# Interface mutations in a minibinder against a DUF469 protein

The binder covers a glycine-rich strand of its target, a DUF469 domain-containing protein from Gammaproteobacteria. Around this strand lie a helix bearing hydrophobic and acidic side chains, neighbouring strands, a charged loop and the C-terminal tail.

Target sequence: MKLDKVHNKSKRLRKKLYLGEFAVFGFEVTCKFKHVNDVEFDAFIDDIIDVIESRNLIGGGGGSLNDYSLFICGDGRYSSASESDRAYIKDWLEINACTNSIIIGDLVDAYYGV

Starting 70-residue minibinder: QYRIFKAFPLSEGSYFLNLLSRRSKKSKFDAHELRVLIAAVKRAGAKILSPEEKEELISELRKMLKEAEQ

Folding the sequences together gives this model.
Amino acid sequence: MKLDKVHNKSKRLRKKLYLGEFAVFGFEVTCKFKHVNDVEFDAFIDDIIDVIESRNLIGGGGGSLNDYSLFICGDGRYSSASESDRAYIKDWLEINACTNSIIIGDLVDAYYGV
Amino acid sequence: QYRIFKAFPLSEGSYFLNLLSRRSKKSKFDAHELRVLIAAVKRAGAKILSPEEKEELISELRKMLKEAEQ
């Protein structure tokens, strides 16, 4: 009798498609800046890069001083951000002198989620 | 130091996409970096990117992603 594979994709296919145990999770950050000039903005960007890299994360985004958005994920093909990473970034942003109105999203599937 | 994926010119201001990384000297984004940028564009609010701008950026980023995966 042959067992029937009715359901799941193979490990190789799950790995190729970033599914199941190969899913990659990240989170969004949105914020506004207080009255900052270009020098202060560049300094903030340098600082957040140091923080993100210290946790083996990577981020992408942009916007304006009134409405800035980032998506943060793990720094590697199958690396996810964790809840502790989320908490760390949230805490760092909340004490940062340049930012206010900070919103940190839930962990979501980076490729298939919202 | 960080890398910038320059967005489409905006009539009232500039929106740029950056990849927050100290990876200097790389001239191309890899597939993971491109997927992070796509996720960021999808999640950007309408005040940052209009729906038309999002579609154009995502189309360009997906084209680059397809090339990076070959």

All structures and binding outcomes here are computed rather than measured, and may be mistaken. Each trial mutates the working design, meaning the best binder so far, and is compared with it. Mutations carry forward only where stated.

## The central strand and its borders

Trial 1 makes L19F/H32F. The binder's strand residue Leu19 rests on target Ile58, while its helix residue His32 hydrogen-bonds to target Tyr111 and the backbone of Gly74 and Gly76. With these mutations, engagement is predicted to be impaired. Both phenylalanines touch the target, but the histidine's hydrogen bonds disappear, a plausible cost.

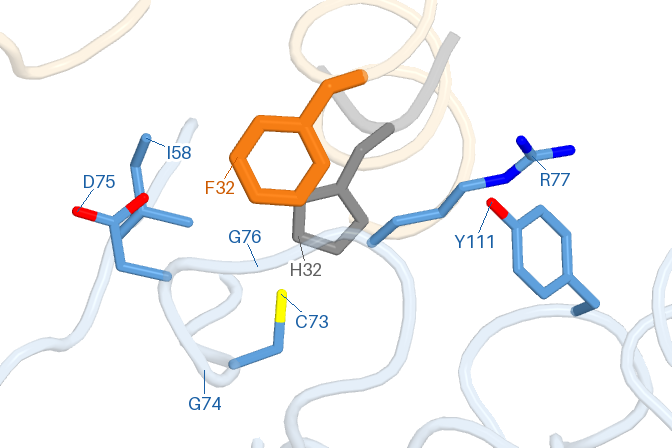
H32F near target Gly74, Gly76 and Tyr111, with the old side chain gray, the new one orange and target residues blue. The close-ups each come from a single predicted structure, whose polar contacts are dashed; the description keeps to bonds found in a majority of the models.

Trial 2 makes L20K/K47E. Binder Leu20, on the strand, contacts target Ile49, Ile52 and Leu70 and pairs with the Gly59 backbone; binder Lys47 grazes target Asp67. The variant is expected to associate about as readily as the working design. Lys20 forms a salt bridge with target Asp75, perhaps offsetting the lost leucine contacts and Glu47's proximity to target Asp67.

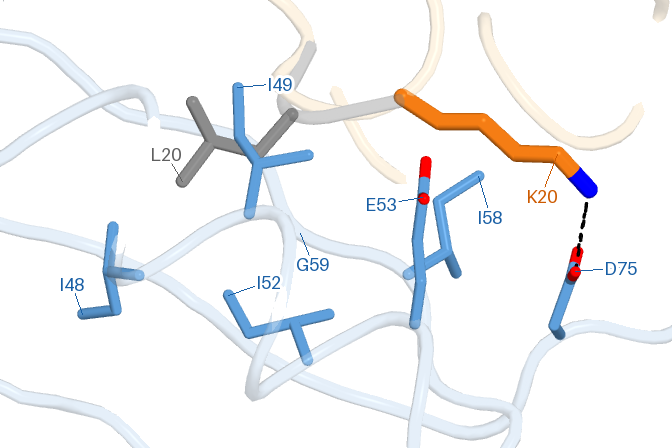
L20K with target Ile49, Ile52, Ile58 and Asp75.

Trial 3, L19E/K47R, replaces the binder residues beside target Ile58 and Asp67. The computed result is weaker binding. Glu19 finds no stable partner, Arg47 approaches the like-charged target Lys32, and the binder shifts. Lost packing and repulsion may both contribute.

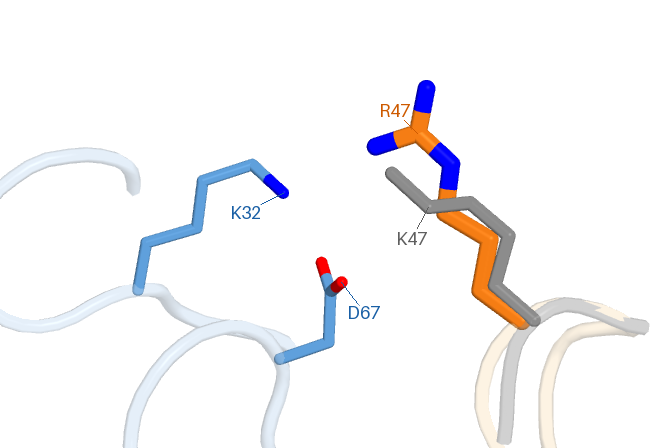
K47R with target Lys32 and Asp67.

Trial 4, E12N/A44Q, changes two binder loop residues that lack lasting target contacts. The pair raises predicted affinity and enters the working design. Asn12 remains free and Gln44 only brushes target Glu28 and Ser69. The benefit may be indirect, since binder Tyr2 gains packing against target Asp42, and binder Phe16 against target Gly63 and Ser64.

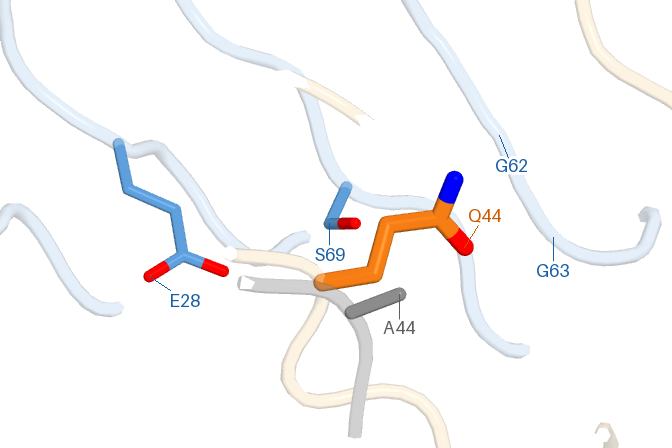
A44Q with target Glu28 and Ser69.

## The target helix and the face of the sheet

Trial 5 makes Y2V/L37D. Binder Tyr2 hydrogen-bonds to target Asp42 and covers Ile45 and Ile49; Leu37, on the binder helix, skims target Gly60. Modelled affinity decreases sharply. Both replacements make only glancing contacts, and binder Phe16 leaves target Phe41. Removing the aromatic ring or placing a charge beside the glycine-rich strand could be responsible.

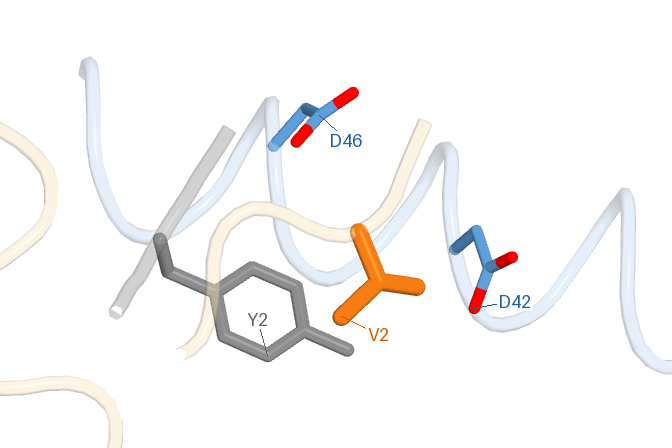
Y2V near target Asp42 and Asp46, with the previous binder overlaid on the new pose.

Trial 6 makes E33Y/A39M in the binder helix, where Glu33 grazes target Ile58 and Ala39 meets target Phe71. The variant shows greatly reduced predicted binding. Tyr33 now lies against target Ile58, and Met39 additionally reaches target Ala110 and Tyr111. These added contacts do not explain the decline.

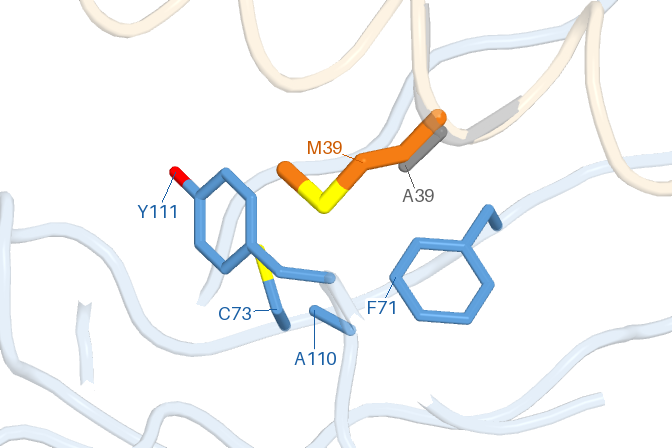
A39M with target Phe71, Ala110 and Tyr111.

Trial 7 makes L20F/Q44I. Binder Leu20 sits among target Ile45, Ile49 and Leu70, while binder Gln44 brushes target Glu28 and Ser69. Engagement is predicted to be preserved. Phe20 retreats to target Ile58, whereas Ile44 settles against target Glu28, Gly61, Ser69 and Leu70, so loss and gain may cancel.

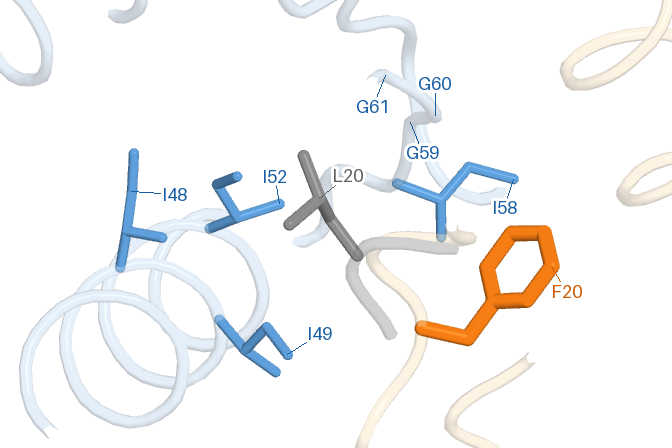
L20F with target Ile49, Ile58 and Gly59.

Trial 8 makes F16A/E33R. The binder's strand residue Phe16 contacts target Phe41, Leu65 and Tyr68 and pairs with the Gly63 backbone; binder Glu33 borders target Ile58. The variant is expected to associate far less readily. No reliable bound arrangement emerges, so lost aromatic packing is only a possible cause.

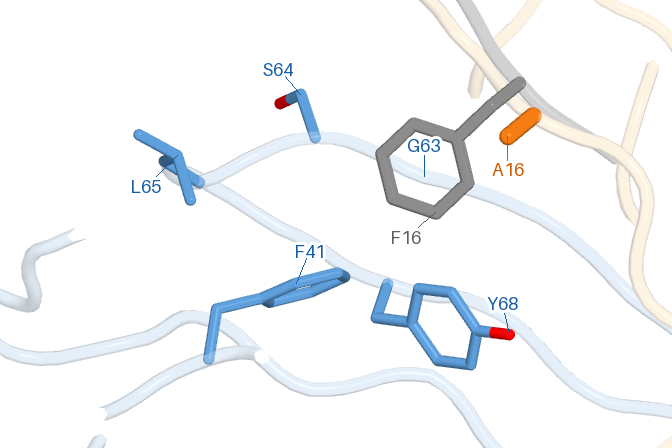
F16A with target Phe41, Leu65 and Tyr68.

## The charged loop and the paired strands

Trial 9 makes H32N/Q44V. Binder His32 hydrogen-bonds to the target backbone from Gly74 to Gly76, and binder Gln44 lightly touches target Glu28 and Ser69. Computed binding is essentially unaltered. Asn32 retains only contact with target Gly76, while Val44 packs against target Glu28, Ser69 and Leu70. The histidine's bonds appear dispensable or compensated.

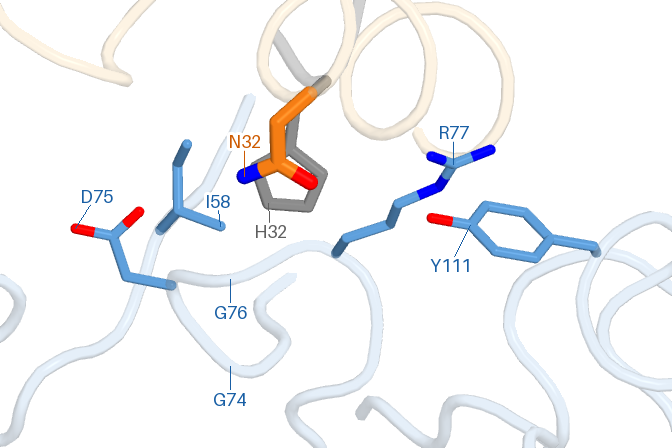
H32N with target Gly74, Asp75 and Gly76.

Trial 10 makes L17Q/L20S on the binder strand, where Leu17 skims target Gly61 and Gly62 and Leu20 bridges the target's helix and sheet. The pair lowers predicted affinity. Gln17 hydrogen-bonds to target Gly61 and Tyr68, but Ser20 makes little contact and the binder moves. Serine may be too small to replace leucine's packing or reach another partner.

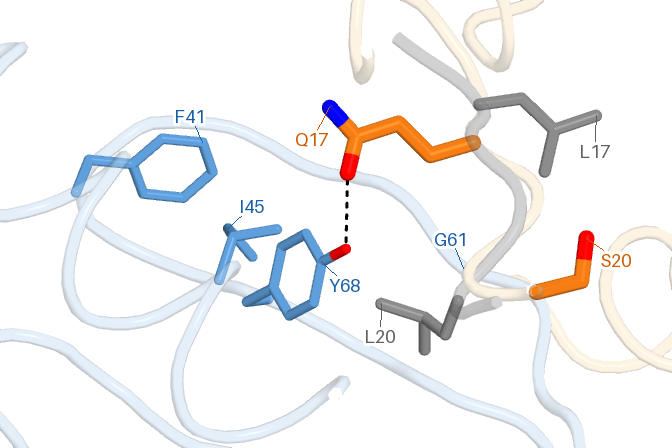
L17Q/L20S near target Ile45, Gly61 and Tyr68, with the previous binder overlaid on the new pose.

Trial 11 makes F16T/N18Y. Binder Phe16 contacts target Phe41, and binder Asn18 hydrogen-bonds to target Gly61 and Tyr68. Modelled affinity is maintained. Thr16 scarcely engages, but binder Tyr18 keeps the backbone pairing and takes over contact with target Phe41, suggesting that either position can supply the ring.

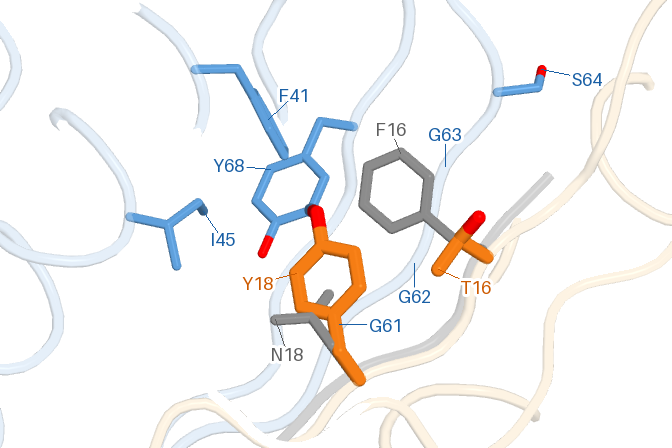
F16T/N18Y with target Phe41, Gly61 and Tyr68.

Trial 12, N18T/H32R, replaces binder residues that hydrogen-bond to the target's sheet and charged loop, respectively. The variant shows roughly unchanged predicted binding. Thr18 keeps the bonds to target Gly61 and Tyr68, and Arg32 engages both the backbone and carboxylate of target Asp75. Each seems an adequate polar substitute.

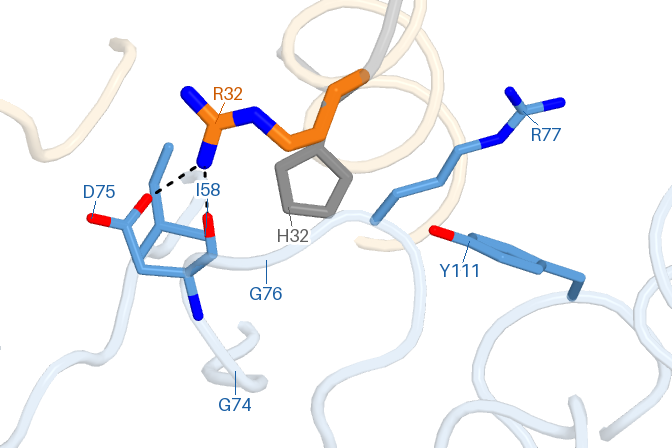
H32R with target Asp75, Gly76 and Arg77.

Trial 13 makes S14V/Y15L on the binder strand. Ser14 grazes target Gly63 and Ser64, and Tyr15 covers target Gly62 and Gly63. Engagement is predicted to be impaired. Val14 remains peripheral, and Leu15 keeps only target Gly63. A flat ring may cover exposed glycine backbone better than a branched chain does.

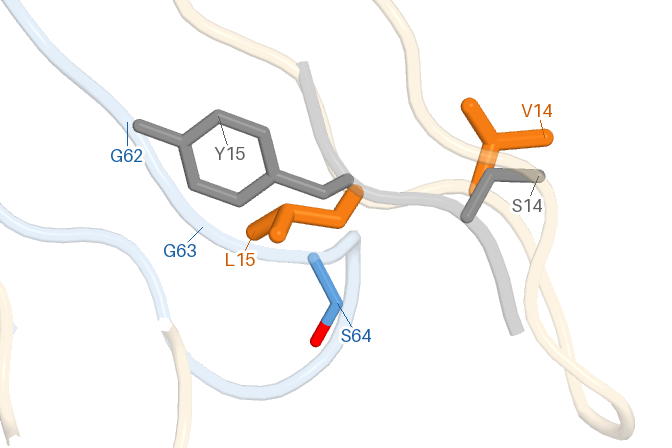
S14V/Y15L with target Gly62, Gly63 and Ser64.

## The flanks of the sheet, from helix to tail

Trial 14 makes R22N/L37H. The binder's loop residue Arg22 contacts target Glu53, and binder Leu37 skims target Gly60. The variant is expected to associate much less readily. Asn22 only brushes target Asp46, while His37 meets target Gly60 and hydrogen-bonds to the Gly61 backbone. As in trial 5, binder Phe16 loses target Phe41, hinting that a polar residue at 37 disturbs the strand's seating.

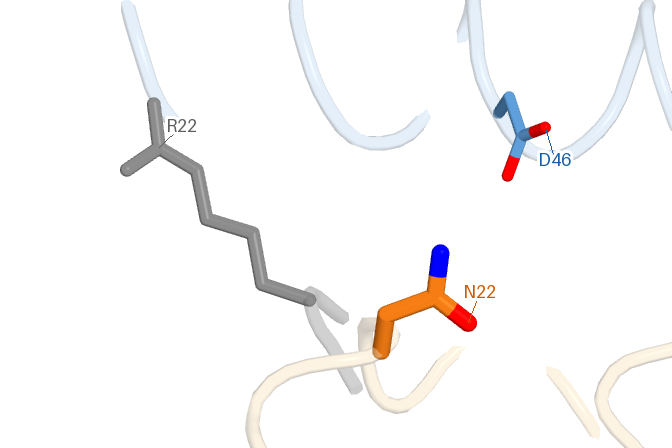
R22N near target Asp46, with the previous binder overlaid on the new pose.

Trial 15 makes L20R/S21M. Binder Leu20 touches target Ile45, Ile49 and Leu70, and binder Ser21 touches target Ile58. The computed result is weaker binding. Neither replacement holds a contact. Unlike lysine earlier, Arg20 finds no salt bridge, which may leave the lost packing uncompensated.

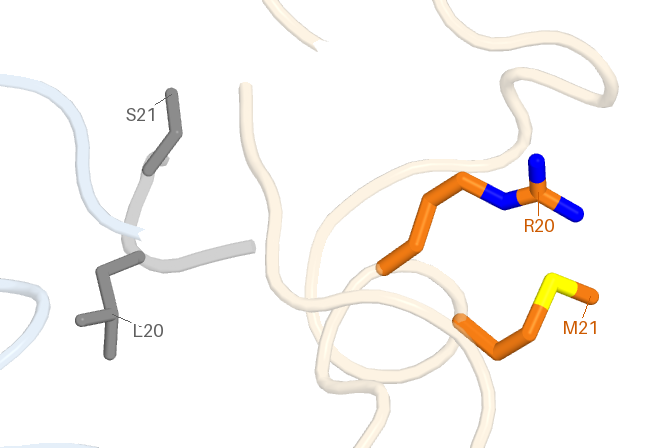
L20R/S21M with the previous binder overlaid on the new pose and no target residue near enough to draw.

Trial 16, N18R/L20Q, changes the binder residues whose backbones pair with target Gly61 and Gly59. It lowers predicted affinity. Both new residues touch the target only faintly, and binder Phe16 also loses its backbone bond to target Gly63, suggesting that the strands come apart.

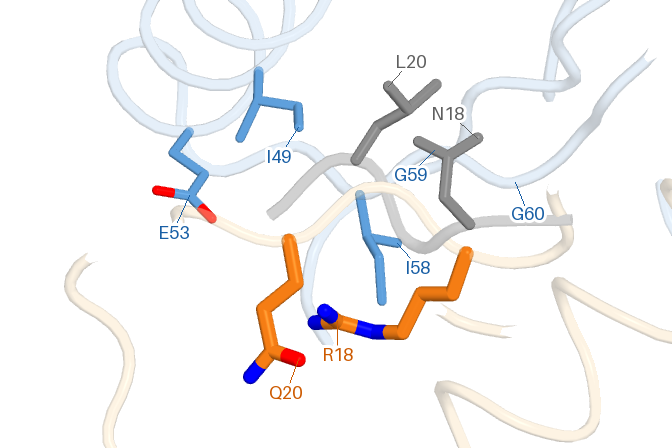
N18R/L20Q near target Ile49, Glu53 and Gly59, with the previous binder overlaid on the new pose.

Trial 17 makes K42R/R43Y in the binder helix. Both original residues touch target Val114, and Arg43 also contacts target Phe71 and hydrogen-bonds to the tail backbone. Modelled affinity increases, and the pair is retained. Arg42 hydrogen-bonds to the backbone of target Tyr111 and Gly113. Tyr43 lies among target Glu28, Phe71, Val108 and Ala110 and bonds to the backbone of Asp109 and Gly113. Together they probably secure the tail better.

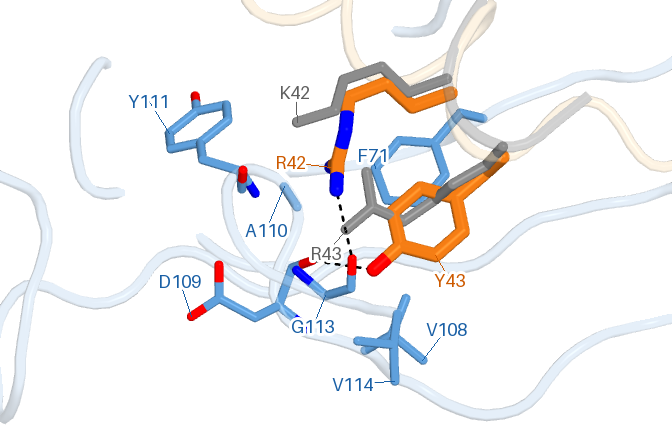
K42R/R43Y with target Phe71, Val108, Asp109, Tyr111 and Gly113.

## The whole interface

The best design carries E12N/K42R/R43Y/A44Q and is predicted to bind far better than the starting minibinder.

Final sequence: QYRIFKAFPLSNGSYFLNLLSRRSKKSKFDAHELRVLIAAVRYQGAKILSPEEKEELISELRKMLKEAEQ

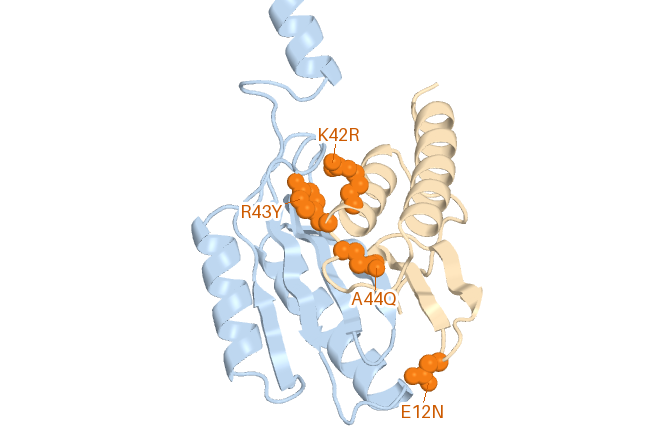
The final complex, with the target pale blue, the binder pale orange and side chains that differ from the start as orange spheres.

Because mutations come in pairs, preferences at single positions remain inferences. The predictions favor a binder strand whose positions 16, 18 and 20 pair with target Gly63, Gly61 and Gly59. They favor an aromatic ring at binder position 16 or 18 against target Phe41, with binder Tyr15 over the glycines and binder Tyr2 and Leu20 against the target helix. Across the sheet, they favor binder Arg42 with Tyr43, combining aromatic packing with hydrogen bonds to the tail backbone.

Binder position 32 accepts several polar side chains, and position 44 accepts glutamine, valine or isoleucine. The predictions disfavor variants that replace binder Leu19 or give up Leu20's packing without compensation. The largest predicted losses accompany polar replacements of binder Leu37 or bulky replacements of Glu33, although their partner mutations may account for some or all of the damage.